The target is aspartate 1-decarboxylase, the enzyme that converts aspartate to β-alanine.

Target sequence: MLMNMLRSLLKSKIHRATVTGGDVNYIGSITIDKKLMDLVDLWSGEEVLVVDNTNGERLVTYAIEGEENSGVIFMNGAAAHKIKKGDSITIIAFAQSETRIKSKVILVGKDNKFVNFLGE

Starting nanobody: QVQLVESGGGLVQPGGSLRLSCVASGFTSRIYRMNWFRQAPGKEREFVAGVIGSEGTTYYADSVKGRFTVSRDDAKNTVYLQMNSLKPEDTGVYYCKRVDLGSLRYLWGQGTQVTVSS

The site combines target loop residues, including T20, Y26, I27 and E67, with strand residues such as T31, Y62, I64, E65 and F74. Below, target residues are labelled as such, and all others belong to the binder, whose binding loops are CDR1, CDR2 and CDR3. Numbering is sequential along each chain. All structures and binding effects are computed predictions, not measurements.

## Variant 1

T57Y and Y59E alter CDR2, and G102A alters CDR3. Y59 hydrogen-bonds to target T20 and rests against target V72, while the others make glancing contacts. Is predicted binding lost?

Result: Yes, it declines, and the start remains the running best. No reliable pose emerges, though losing Y59's ring may contribute.

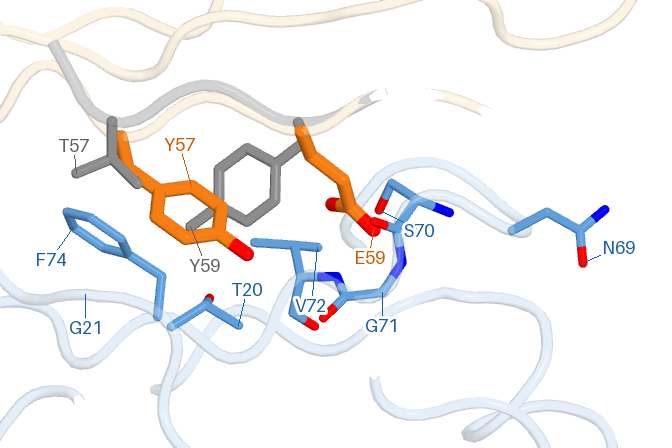
Y59E and T57Y overlaid on the earlier pose near target T20 and V72, with old side chains gray, new ones orange and target residues blue. Throughout, dashed lines are the polar contacts of just the one model drawn; the text counts only contacts that most of the models share.

## Variant 2

G102P replaces a glycine that grazes target I27. Would this variant be predicted to bind weaker than the running best, or stronger?

Result: Probably neither, so it is not kept. Proline packs against target I27, but I31 and I52 lose packing on target Y26, perhaps cancelling the gain.

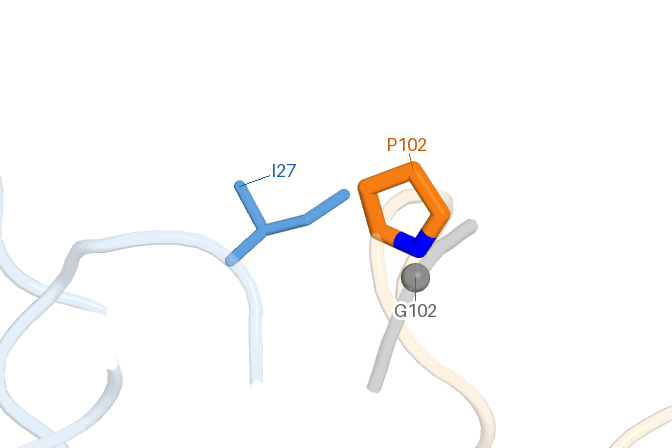
G102P beside target I27.

## Variant 3

G53A, Y59D and K97R change residues that hydrogen-bond to target Y26, hydrogen-bond to target T20 and pair with target E67, respectively. Is the predicted effect on affinity enhancing, neutral or detrimental?

Result: Detrimental. The binder cannot be placed confidently. An acid again replaces Y59, a plausible but unisolated cause.

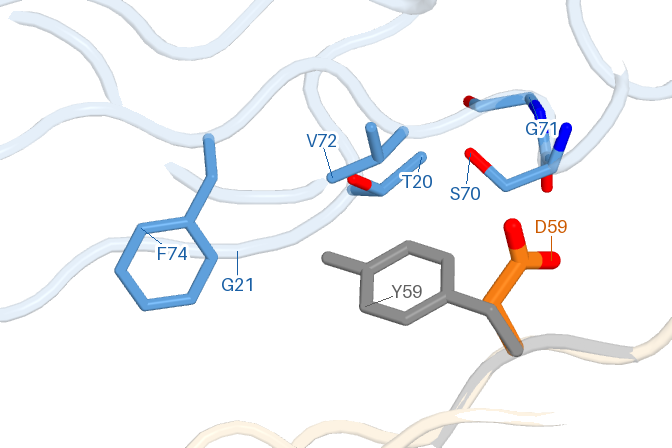
Y59D overlaid on the earlier pose near target T20 and V72.

## Variant 4

L101M changes a CDR3 leucine lying against target Y26. Any predicted binding penalty?

Result: None; it's a large bonus, and this becomes the running best. M101 still touches target Y26, while target E67 gains packing from R33 and loses its salt bridge to K97. Flexible, unbranched methionine may fit better, though the contacts hardly explain so large a gain.

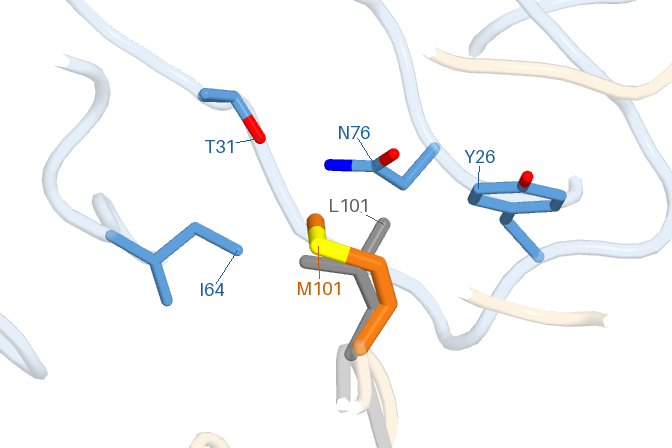
L101M among target Y26, T31 and I64.

## Variant 5

R30K and I31Q alter CDR1, where R30 brushes target Y26 and I31 packs against it. Is predicted binding lost?

Result: No, it's gained, and both substitutions carry forward. Q31 keeps the packing and hydrogen-bonds to the backbone of target N25 and I27. K30 still makes little contact, so glutamine's amide is the likelier contributor.

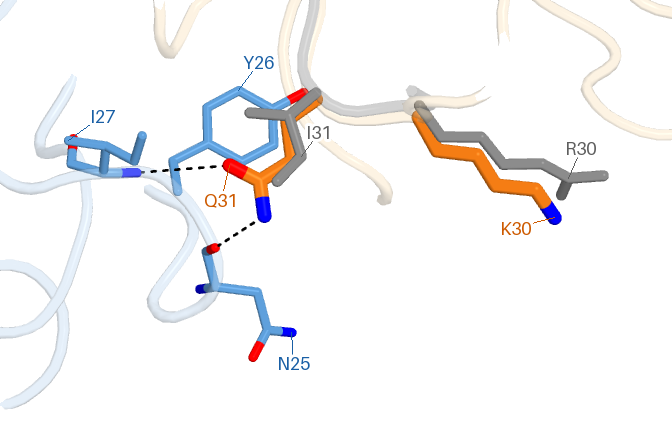
I31Q and R30K beside target N25, Y26 and I27.

## Variant 6

I52Q, M101Q and G102W come together. I52 in CDR2 and M101 both meet target Y26, I52 also meets target F74, and G102 skims target I27. Would modelled binding be weaker or stronger?

Result: Much weaker, most likely, with no dependable pose. Polar glutamines may suit these aromatic neighbours poorly, or tryptophan may crowd the loop.

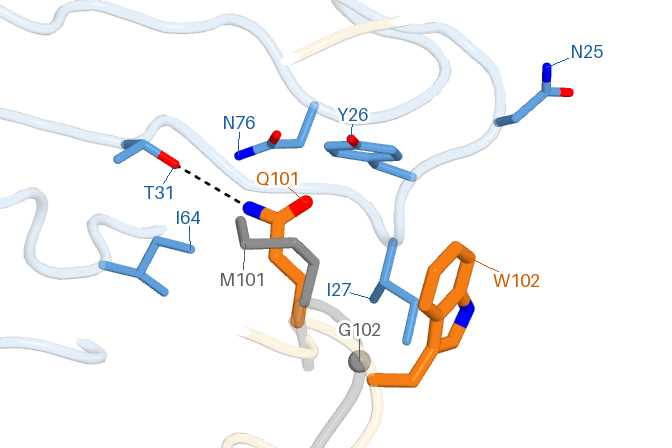
M101Q and G102W near target Y26, I27 and I64.

## Variant 7

R33Y, E55G and G102P span all three loops. R33 salt-bridges to target E67 and hydrogen-bonds to target E65's backbone, E55 has no steady contact, and G102 grazes target I27. How would you classify the predicted effect?

Result: Enhancing, and all three join the running best. Y33 keeps the backbone bond and lies against target G66, P102 packs against target I27 and Y62, and K30's backbone bonds to target Y26. Added packing may outweigh the lost salt bridge, but no substitution earns sole credit.

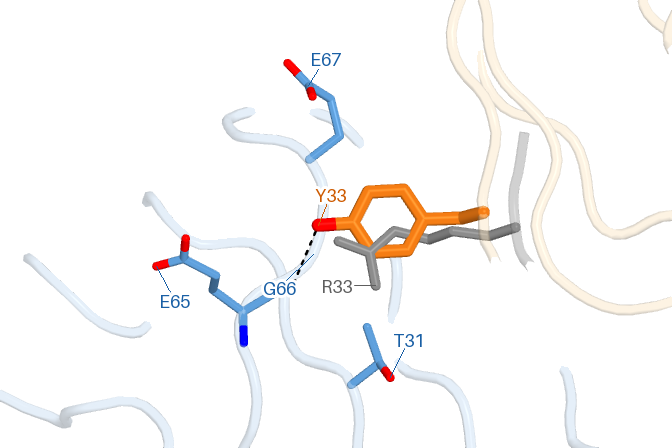
R33Y beside target E65, G66 and E67.

## Variant 8

Y32M, N35R and Y59G replace a light touch on target Y26, a hydrogen bond to target E67, and packing against target E67 and S70, respectively. Any predicted penalty?

Result: Yes, a large one, and the pose is uncertain. Arginine may be too long for position 35, while glycine removes Y59's packing surface.

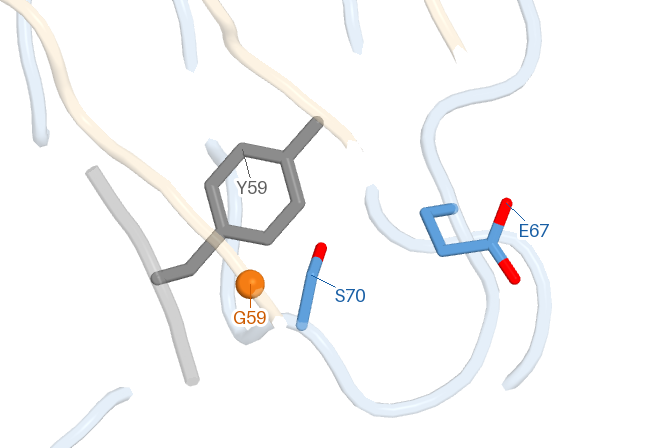
Y59G near target E67 and S70.

## Variant 9

G53F and S54G change CDR2 residues that skim target Y26, and P102E changes the proline against target I27 and Y62. Is predicted binding lost?

Result: Yes, it declines sharply, leaving no trustworthy pose. Charge beside a nonpolar patch, or bulk at position 53, could be responsible.

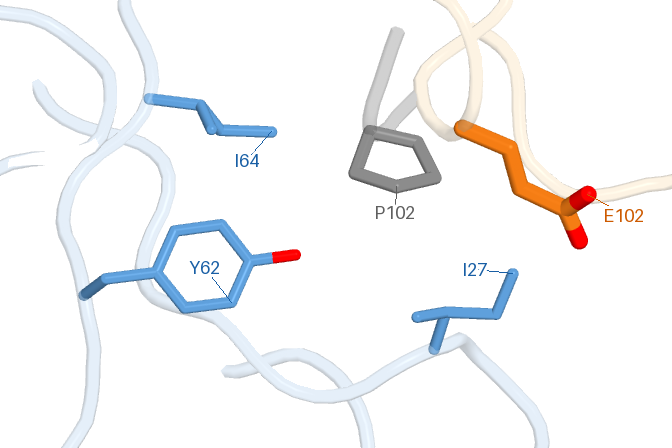
P102E overlaid on the earlier pose near target I27, Y62 and I64.

## Variant 10

Q31V and Y33H replace residues bonded to the backbone of target I27 and E65, respectively. Y59N replaces a ring against target E67 and S70. Weaker or stronger in the model?

Result: Much weaker, most likely. No convincing pose forms. Valine's side chain cannot hydrogen-bond, and the other replacements may be too short.

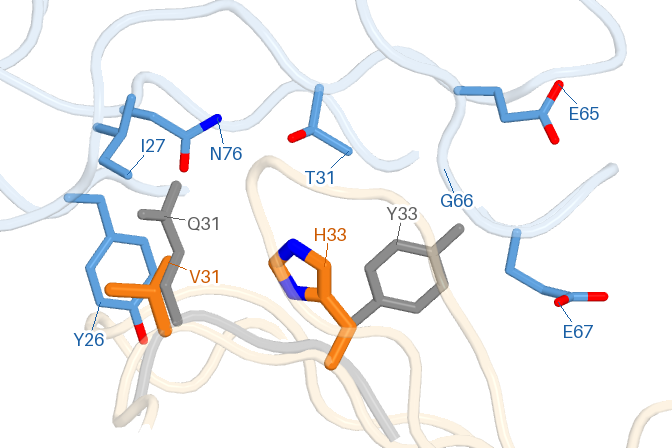
Y33H and Q31V overlaid on the earlier pose near target I27 and E65.

## Variant 11

S54K changes a serine grazing target Y26, and L104W changes a CDR3 leucine against target I64 and E65. Is the computed effect enhancing, neutral or detrimental?

Result: Strongly detrimental, with no reliable placement. Tryptophan may overfill leucine's space, although lysine could also contribute.

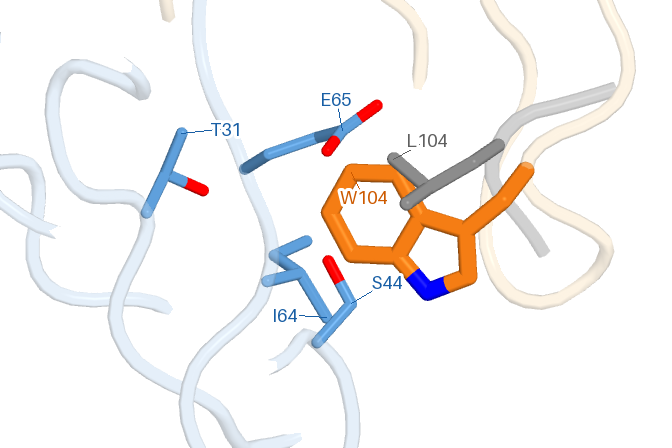
L104W overlaid on the earlier pose near target I64 and E65.

## Variant 12

Q31F, Y33L and P102I replace the residues bonded to the backbone of target I27 and E65, plus the proline against target I27 and Y62. Any predicted penalty?

Result: Yes, a heavy one, and the pose is unresolved. Nonpolar side chains at 31 and 33 cannot make those hydrogen bonds, which probably matters.

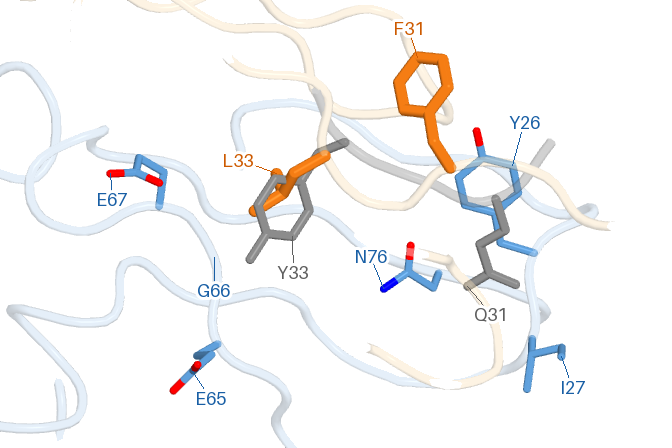
Q31F and Y33L overlaid on the earlier pose near target Y26, I27 and E65.

## Variant 13

S29F in CDR1 and R105D in CDR3 change residues without steady target contacts. Is predicted binding lost?

Result: Yes, it falls steeply, and no clear pose remains. The contacts do not explain this; altered loop shape or charge might.

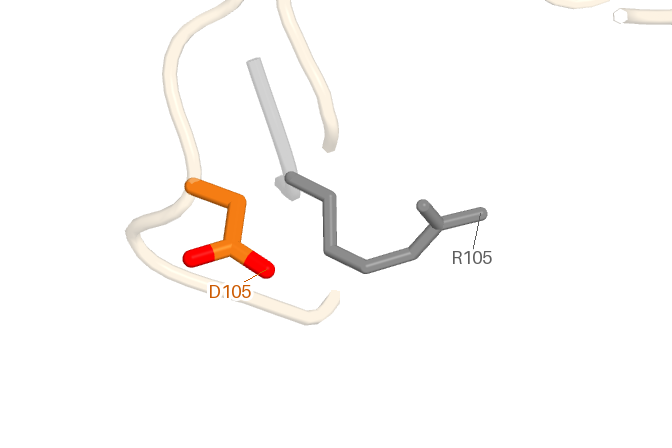
R105D overlaid on the earlier pose, with no target residue close enough to draw.

## Variant 14

K30R, Q31I and Y33R restore the original CDR1, replacing residues hydrogen-bonded to target Y26, I27 and E65. Would predicted binding be weaker or stronger than the running best?

Result: Much weaker, most likely. R33 regains its salt bridge and I31's backbone bonds to target Y26, but position 30's bond goes. Losing the bond to target I27 and the packing on target G66 may also outweigh the gains.

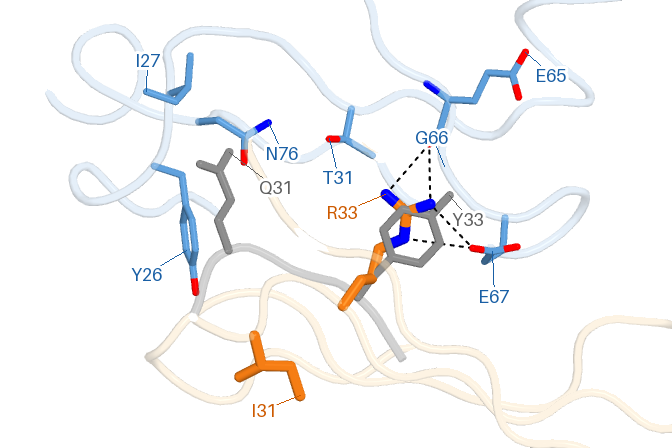
Y33R and Q31I near target Y26, I27, E65 and E67.

## Variant 15

Y33I replaces the tyrosine at target E65 and G66, and G53L a glycine brushing target Y26 and F74. How would you classify the modelled effect?

Result: Strongly detrimental, without a credible pose. Isoleucine lacks tyrosine's reach and hydroxyl, and leucine may not fit at 53.

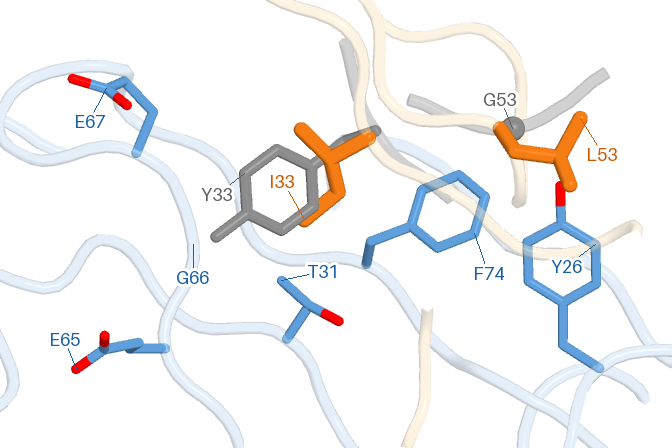
Y33I and G53L overlaid on the earlier pose near target Y26, E65 and F74.

## Variant 16

Q31Y changes the glutamine holding target Y26 and I27, and L104P the leucine against target I64 and E65. Any predicted penalty?

Result: Yes, a large one. Y31 keeps the packing but loses the bond to target I27's backbone, and P104 makes no lasting contact. Either loss could matter.

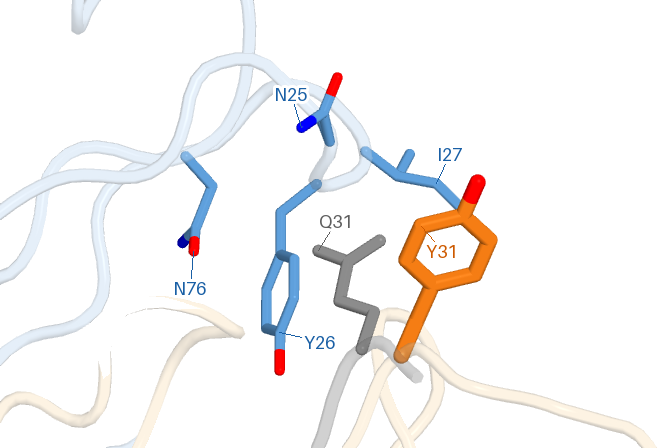
Q31Y near target N25, Y26 and I27.

## Variant 17

Q31Y alone replaces the glutamine that packs against target Y26 and I27 and bonds to the latter's backbone. Is predicted binding lost?

Result: Yes, it declines greatly. Y31 touches target N25, Y26 and I27, yet the hydrogen bond disappears, as do K30's bond and some I52 packing. Added ring contact apparently cannot replace a well-placed amide.

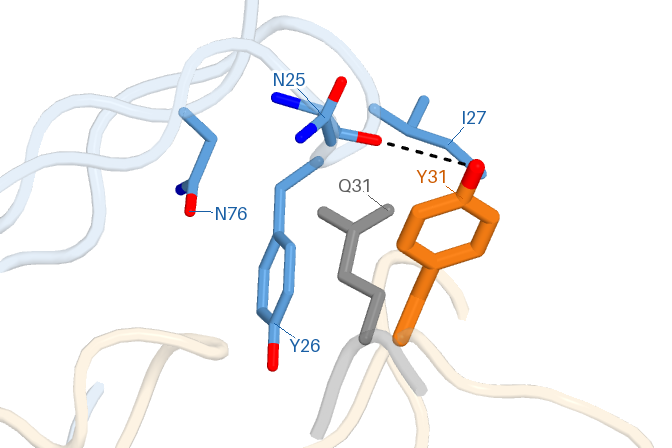
Q31Y beside target N25, Y26, I27 and N76.

## Variant 18

K30R changes a residue whose backbone bonds to target Y26, and P102G removes the ring against target I27 and Y62. Would computed binding be weaker or stronger?

Result: Much weaker, most likely. R30 only brushes target Y26, and G102 loses steady contact. Proline's packing and rigidity may help here, although it was neutral in the starting design and K30R is not tested separately.

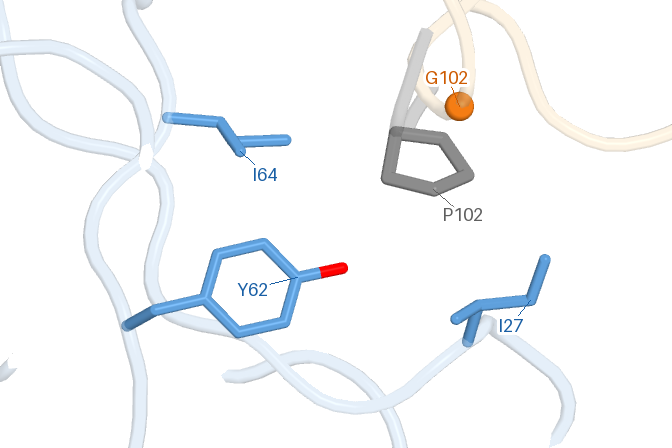
P102G near target I27, Y62 and I64.

## What this target wants

Variant 7 is the overall best, predicted to bind far better than the start, with a confidently modelled interface. It carries R30K, I31Q, R33Y, E55G, L101M and G102P.

Final sequence: QVQLVESGGGLVQPGGSLRLSCVASGFTSKQYYMNWFRQAPGKEREFVAGVIGSGGTTYYADSVKGRFTVSRDDAKNTVYLQMNSLKPEDTGVYYCKRVDMPSLRYLWGQGTQVTVSS

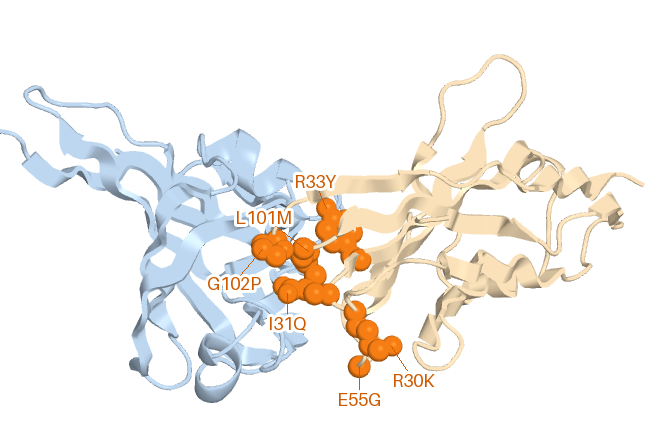
The final complex, with the target pale blue, the binder pale orange and side chains that differ from the start as orange spheres.

The predictions favor hydrogen bonds to the target's backbone, surrounded by close packing. Single substitutions give the clearest evidence. Flexible methionine beats leucine at 101, where it finally meets target Y26, T31 and I64, and glutamine beats tyrosine at 31, where it bonds to target I27.

Combined substitutions suggest tyrosine at 33 for target E65 and G66, proline at 102 for target I27 and Y62, and medium-sized nonpolar side chains at 52 and 104. They also support keeping K30, the small G53, the aromatic Y59 and N35, which bonds to target E67.

The predictions disfavor variants that trade hydrogen bonding at 31 or 33 for nonpolar bulk, enlarge 53 or 104, or remove Y59's ring. Salt bridges to target E67 appear dispensable, since the best design has none.